The target is a restriction endonuclease type IV Mrr domain-containing protein from Bacillaceae.

Target sequence (residues unprefixed): MNGYEFEHYLELLFNNNGIPALRTPSSGDFGADLVLEGYERVVVQAKRYKNKVGIKAVQEINSAKSYYKAHEAWVITNNFFTPQAVKLAEVTGVKLIDRNELANLILKFKKTDEVSNSG

Starting antibody Fv (heavy chain H:, light chain L:, each numbered sequentially): VH: QVQLVQSGAEVKKPGASVKVSCKASGYNIGRHPLNWMRQAPGQGLEWMGWIFPLLDKTTYADKFQGRVTFTLDTSISTAYMELSRLRSDDTAVYYCARTSRLGGRRKRAISIWGQGTLVTVSS VL: DVVMTQSPLSLPVTLGQPASISCRSSQSLLLVSGDNALHWYLQKPGQSPQLLIYLASNRASGVPDRFSGSGSGTDFTLKISRVEAEDVGVYYCMQTRYTPYTFGQGTKLEIK

This is the structural model for those sequences.
Amino acid sequence: MNGYEFEHYLELLFNNNGIPALRTPSSGDFGADLVLEGYERVVVQAKRYKNKVGIKAVQEINSAKSYYKAHEAWVITNNFFTPQAVKLAEVTGVKLIDRNELANLILKFKKTDEVSNSG
Amino acid sequence: QVQLVQSGAEVKKPGASVKVSCKASGYNIGRHPLNWMRQAPGQGLEWMGWIFPLLDKTTYADKFQGRVTFTLDTSISTAYMELSRLRSDDTAVYYCARTSRLGGRRKRAISIWGQGTLVTVSS
Amino acid sequence: DVVMTQSPLSLPVTLGQPASISCRSSQSLLLVSGDNALHWYLQKPGQSPQLLIYLASNRASGVPDRFSGSGSGTDFTLKISRVEAEDVGVYYCMQTRYTPYTFGQGTKLEIK
Repeated sequence: MNGYEFEHYLELLFNNNGIPALRTPSSGDFGADLVLEGYERVVVQAKRYKNKVGIKAVQEINSAKSYYKAHEAWVITNNFFTPQAVKLAEVTGVKLIDRNELANLILKFKKTDEVSNSG
Repeated sequence: QVQLVQSGAEVKKPGASVKVSCKASGYNIGRHPLNWMRQAPGQGLEWMGWIFPLLDKTTYADKFQGRVTFTLDTSISTAYMELSRLRSDDTAVYYCARTSRLGGRRKRAISIWGQGTLVTVSS
Repeated sequence: DVVMTQSPLSLPVTLGQPASISCRSSQSLLLVSGDNALHWYLQKPGQSPQLLIYLASNRASGVPDRFSGSGSGTDFTLKISRVEAEDVGVYYCMQTRYTPYTFGQGTKLEIK
């Protein structure tokens, strides 16, 4: 799964679970891959990397938060974050979703789909 | 049929707390954001916040931050709103409410409301 | 916070006549999708609010076609083509673009 396929996957994941999501245009965007329009606007950067995600992703999505006038900014990866990225995210309020947290999120969505409307 | 049924009216003294329950049927309470609103007598509607269990996300309107807590017990399909340090101007009908379906044509529109719970705060 | 301003606040109407309610927001309610996050509710006496119009112009299920909504950005209108006795109550606009979600002050519709 490449980075474009990863963005598509996340877009479908959110939309199928009651969180409207739109991919940003490839040109003219300001560092966000998705905009979530659930009950708050959230800007998301999706990183499918072989290596840990560094501070650049946090800086970019934090800037995108201002441009899109979003309430929150997230970085989602199939990998992990460097310690410096974690520290910067804590200071800026950027939410980080690493491989383990992403797996848990996907599992939550699957369990919710399996539960009947009566339960 | 998606339904939200709330606990009965309560009378409280200033400084106390109240915990209003909202029992959901016909859907998985863990799948949808659940909103809380209130309406003081003769006044308009006011949004208090929402809980979205799927994302471990809770948002409180700034006015209620520090005094309100939203919780969920999925085993009995029940949500709770607890408001602490009650004042007389917290007298209101409290509502839980949600959208009609997840990701459906009524995106962002809250259409399913509980019947309301009157909380009266008086000395 | 986004301020929602309704006008008029009191709306006495003769049965069978049209009615119009205005709602203005202090910020644009346009979503990235192109929809407007503006909804209209009727609260009949003693009842919970009921959804009439969602996303500015879409009629909710079971709502008579004499109700219609229009507008975009910051200016929105609810119209009732011919007011009936069952339309009595308080009408609210609500925005869901920005948290905290906010309501207009309400427009009390009465039959005169």

All structures and binding changes here are computational predictions, not measurements.

What happens with H:F52W and H:D56I? In CDR-H2, H:F52 rests against I19 and H:D56 forms a salt bridge with K108.

Result: The variant is predicted to be strongly deleterious, and the starting design remains the incumbent, the best so far. No reliable binding pose emerges. Crowding by tryptophan, loss of the charge pair, or both could be responsible.

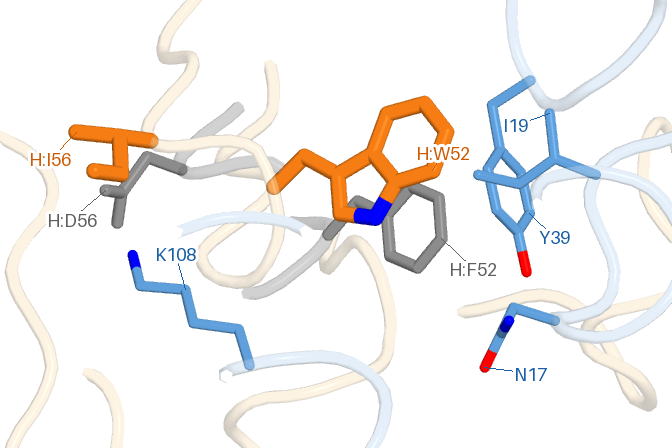
H:F52W and H:D56I near I19, Y39 and K108, with old side chains gray, new ones orange and target residues blue. Dashes in these pictures mark polar contacts in a single prediction; only those that persist from model to model count as bonds in the text.

How do H:N28H and H:L54I fare? H:N28 in CDR-H1 touches V115, while H:L54 in CDR-H2 lies against the helical residues K108, F109 and T112.

Result: The pair is predicted to be neutral and is not kept. Histidine contacts T112 instead of V115, and isoleucine retains F109 and T112 but not K108. A similar aliphatic side chain seems adequate against this helix.

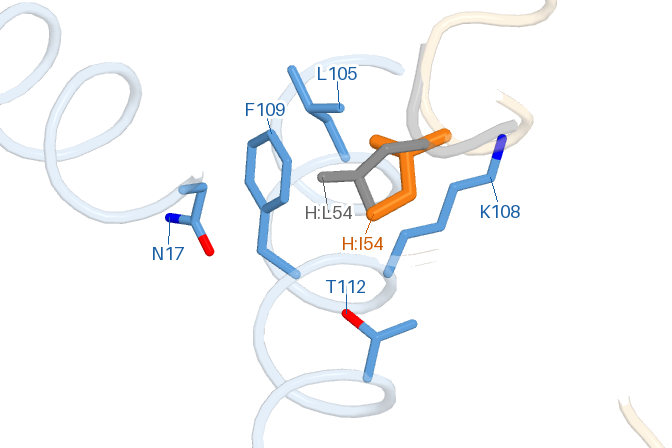
H:L54I beside K108, F109 and T112.

What follows from H:G30A with L:V32Y? H:G30 in CDR-H1 only grazes T112. L:V32 in CDR-L1 contacts L22 and hydrogen-bonds through its backbone to E37.

Result: Predicted to be beneficial, this variant becomes the incumbent. Tyrosine keeps the backbone bond and spreads across L22, V35, E37 and Y68, while alanine makes no steady contact. Fuller coverage of this largely hydrophobic patch may explain the gain, though neither substitution is tested alone.

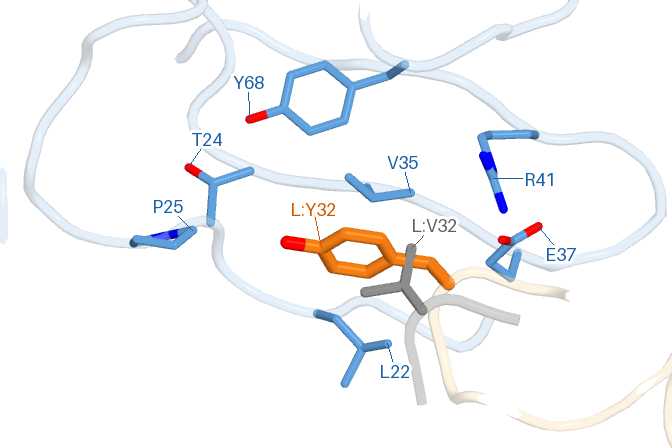
L:V32Y among L22, V35, E37 and Y68.

What do H:P33I and H:L55R do together? H:P33 in CDR-H1 sits against Y39, and H:L55 in CDR-H2 against I19 and W74.

Result: The prediction is strongly deleterious, so the incumbent stays. The antibody cannot be placed with confidence, leaving the cause uncertain. Arginine plausibly suits the nonpolar patch poorly, but isoleucine might also crowd Y39.

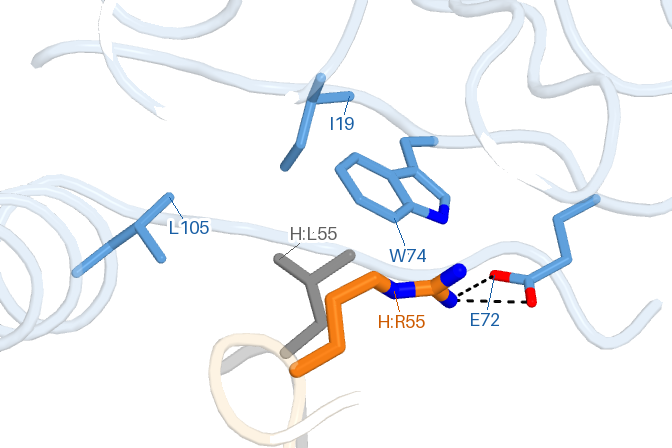
H:L55R near I19, E72 and W74.

Does combining H:K107S and L:L31F matter? H:K107 in CDR-H3 leans on P20, and L:L31 in CDR-L1 on E37.

Result: The combination is predicted to be neutral and is set aside. Serine loses P20, phenylalanine keeps E37, and the pose shifts, with H:R106 now touching G18. The lysine contact appears dispensable here.

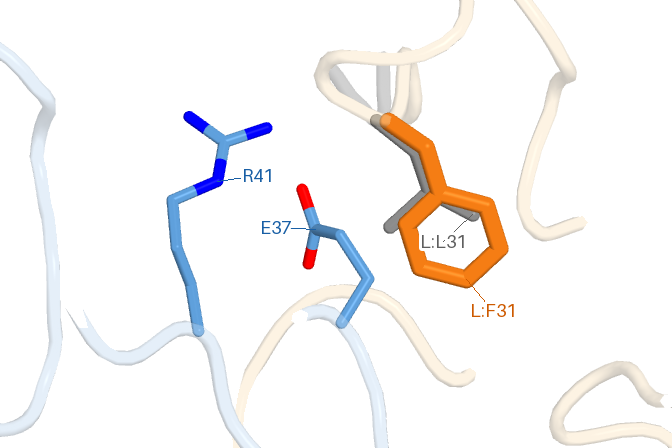
L:L31F beside E37 and R41.

What about H:R105P and H:R108I, both in CDR-H3? H:R105 has no consistent target contact. H:R108 forms a salt bridge with E37, hydrogen-bonds to the G38 backbone and lies against G38 and Y39.

Result: This variant is predicted to be strongly beneficial, and both substitutions carry forward. Isoleucine nestles against P20, G38 and Y39, while proline stays off the target. H:R101 gains a hydrogen bond to the N15 backbone and H:R106 reaches P20 and L22, although a few contacts elsewhere lapse. A compact hydrophobic residue may suit these target loops better than a long charged one, and proline may help shape CDR-H3; their contributions are not separated.

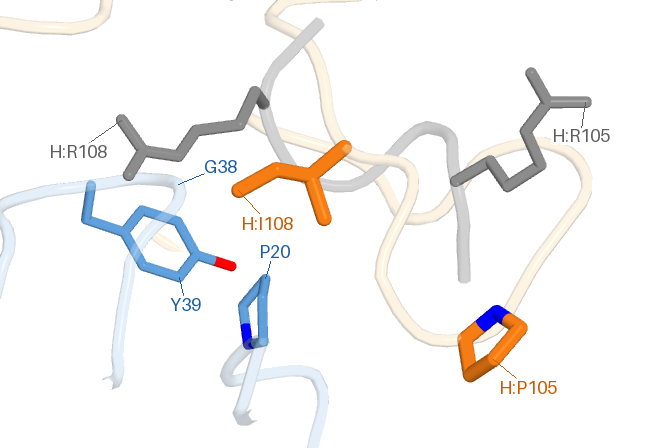
H:R108I and H:R105P with P20, G38 and Y39, the old binder overlaid on the new pose.

How does H:Y27N affect the design? In the incumbent, this CDR-H1 tyrosine has no steady partner on the target.

Result: The substitution is predicted to be neutral and is not adopted. Asparagine also makes no lasting contact, which probably explains the indifference, although H:R101 adds a bond to the N16 backbone.

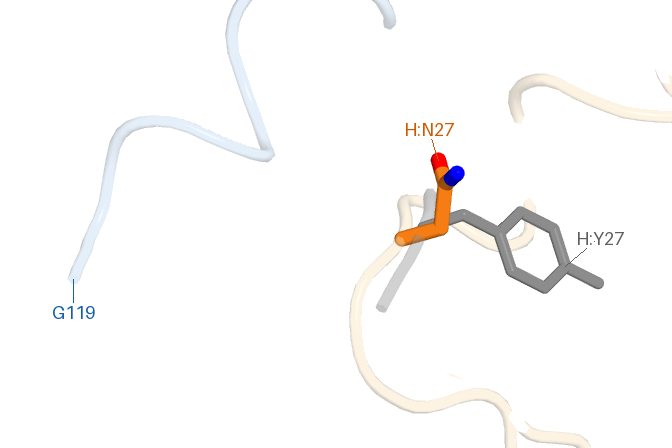
H:Y27N shown with G119.

What if H:N28H is paired with H:W50K? H:N28 now hydrogen-bonds to the T112 backbone and touches V115, while H:W50 in CDR-H2 lies against E40.

Result: With a neutral prediction, the incumbent stands. Histidine contacts T112, V115 and S116, and lysine touches Y39 and bonds to its backbone. A salt bridge forms between L:R97 and E37, but the one between H:K57 and E40 disappears, as does some CDR-H3 packing against Y39. Gains and losses may cancel.

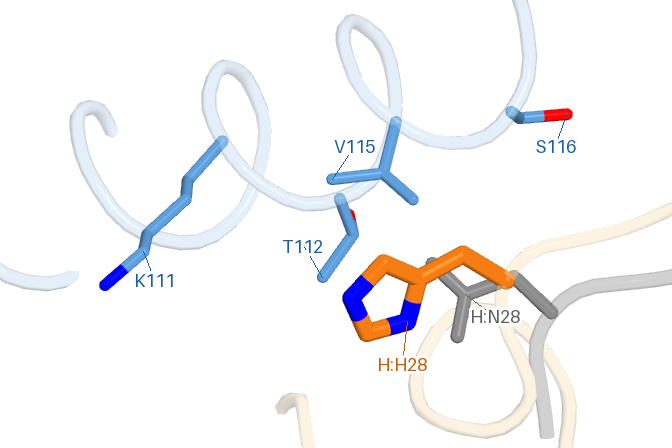
H:N28H near T112, V115 and S116.

What is the effect of H:R106T? This CDR-H3 arginine lies across P20 and L22.

Result: Threonine is predicted to be neutral, and arginine stays. Both contacts persist, suggesting that they need neither a long side chain nor a positive charge.

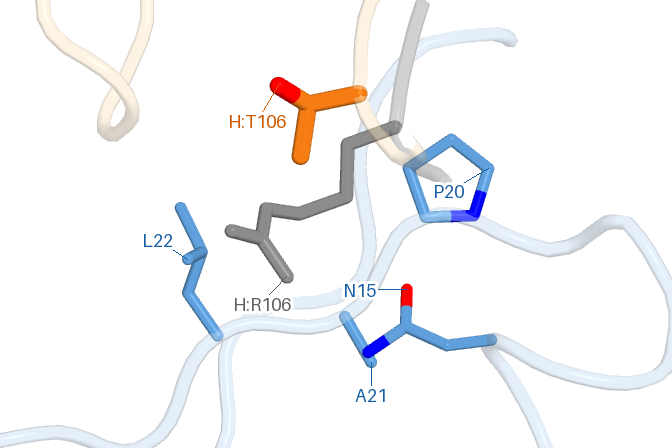
H:R106T beside P20, A21 and L22.

How does CDR-H3 respond to H:R101E with H:R106N? H:R101 hydrogen-bonds to the N15 backbone, and H:R106 covers P20 and L22.

Result: The variant is predicted to be deleterious and is dropped. Neither new residue holds a target contact. Glutamate cannot replace arginine as a hydrogen-bond donor, and asparagine may lack the nonpolar surface that arginine and threonine offer at H:106. Either could account for the decline.

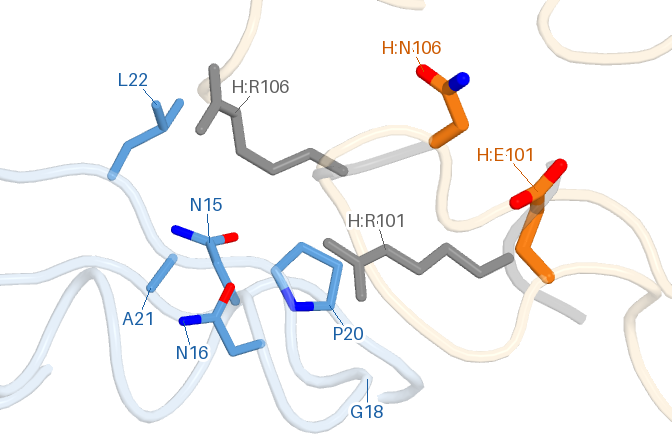
H:R101E and H:R106N near N15, P20 and L22.

What does H:Y27H bring? The tyrosine it replaces still has no regular contact with the target.

Result: The change is predicted to be neutral, leaving the incumbent in place. Histidine merely brushes S116. Since tyrosine, asparagine and histidine fare alike, this position probably contributes little.

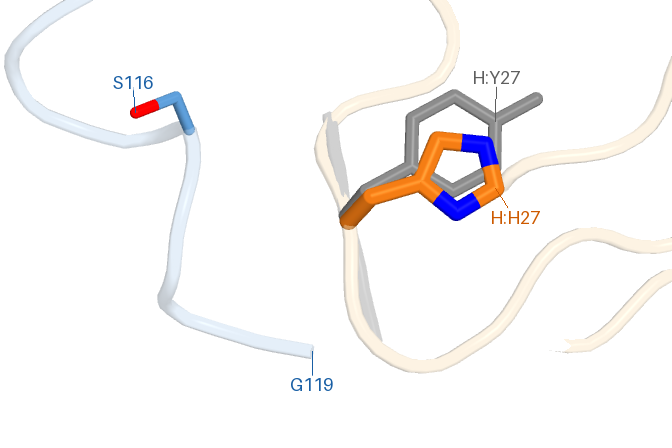
H:Y27H with S116 and G119.

How does H:P33V fare? This CDR-H1 proline rests against Y39 in a target loop.

Result: Valine is predicted to be beneficial and joins the incumbent. It keeps the Y39 contact, and H:L55 picks up a contact with W74. Valine may fit better or let the neighboring loops settle, though the contacts change too little to be sure. Isoleucine appeared here only alongside H:L55R, so its own effect is unknown.

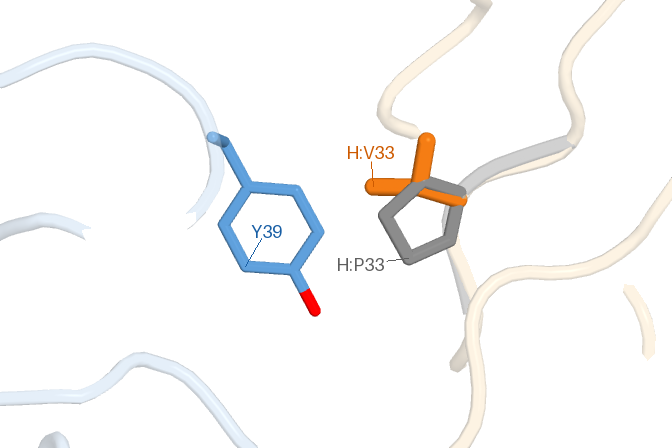
H:P33V beside Y39.

What happens with L:Y32I? The CDR-L1 tyrosine now touches L22, T24, V35 and Y68, with its backbone bonded to E37.

Result: The predicted effect is neutral, so tyrosine remains. Isoleucine keeps the backbone bond and contacts L22, V35, E37, R41 and Y68; elsewhere, H:R31 loses its salt bridge to D113. The patch seems to need hydrophobic coverage more than an aromatic ring.

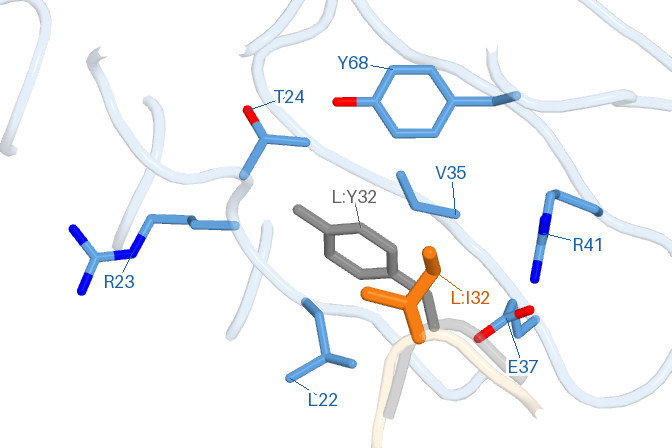
L:Y32I among L22, V35, E37, R41 and Y68.

What comes of H:V33P with H:I108K? H:V33 touches Y39, and H:I108 sits against P20, G38 and Y39.

Result: This pair is predicted to be strongly deleterious and is discarded. Proline still touches Y39, but lysine offers only a hydrogen bond to the G38 backbone. H:W50 loses E40 and H:F52 loses Y39, while H:N35 gains contacts with Y39. Restoring proline undoes an earlier gain, and the larger drop suggests that losing hydrophobic packing at H:108 adds a cost.

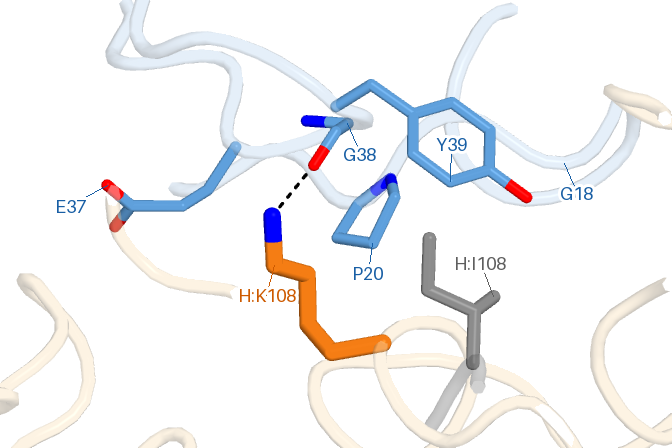
H:I108K near P20, E37, G38 and Y39.

What do H:R31E and L:S33V change? H:R31 in CDR-H1 hydrogen-bonds to N17, T112 and the F109 backbone, lies against T112 and D113, and forms a salt bridge with D113. In CDR-L1, the L:S33 backbone bonds to E37.

Result: A strongly deleterious effect is predicted, and the incumbent holds. Glutamate retains only packing against T112, while valine touches P20 and A21 and loses the E37 bond. The hydrogen bonds from H:N28 to T112 and from H:P53 to K108 also vanish. Charge reversal near D113 is a likely cause, but the light-chain substitution may contribute.

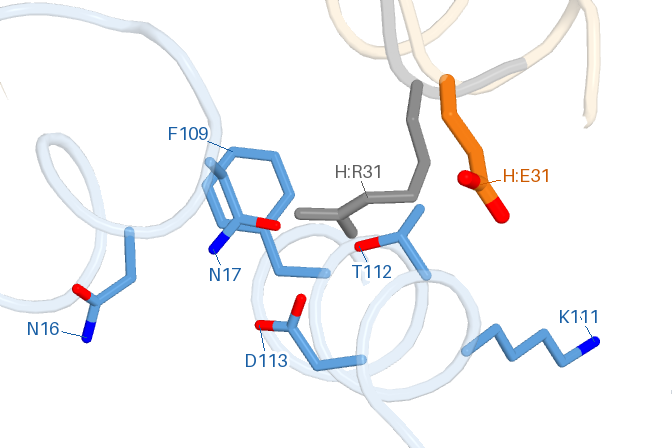
H:R31E near N17, F109, T112 and D113.

The best design overall carries H:G30A, H:P33V, H:R105P, H:R108I and L:V32Y. Its interface is confidently modelled, and it is predicted to bind far better than the starting design.

Final sequence: VH: QVQLVQSGAEVKKPGASVKVSCKASGYNIARHVLNWMRQAPGQGLEWMGWIFPLLDKTTYADKFQGRVTFTLDTSISTAYMELSRLRSDDTAVYYCARTSRLGGPRKIAISIWGQGTLVTVSS VL: DVVMTQSPLSLPVTLGQPASISCRSSQSLLLYSGDNALHWYLQKPGQSPQLLIYLASNRASGVPDRFSGSGSGTDFTLKISRVEAEDVGVYYCMQTRYTPYTFGQGTKLEIK

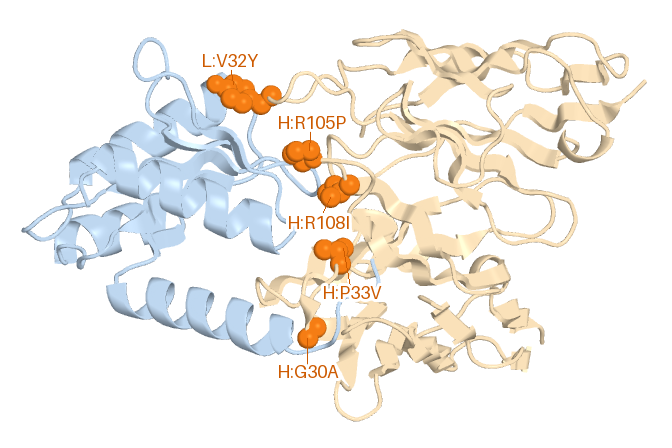
The final complex, with the target pale blue, the binder pale orange and side chains that differ from the start as orange spheres.

Against this target, the predictions favor compact hydrophobic side chains around P20, G38 and Y39: valine at H:33 and isoleucine at H:108, the latter accompanied by proline at H:105. They also favor a sizeable hydrophobic residue at L:32, either tyrosine or isoleucine, to cover L22, V35 and Y68.

The preferred design keeps nonpolar contacts from H:F52, H:L54 and H:L55 to I19, W74 and F109. Around these, H:R31 pairs with D113, H:D56 pairs with K108, and H:R101 bonds to the N15 backbone. Positions H:27, H:28 and H:107 appear tolerant, and H:106 accepts arginine or threonine.

The predictions argue against acidic residues at H:31 or H:101, positive charge at H:55 or H:108, and enlarging H:52 while removing the charge at H:56. Each of these cautions rests on paired substitutions, so the part played by any single residue remains an inference.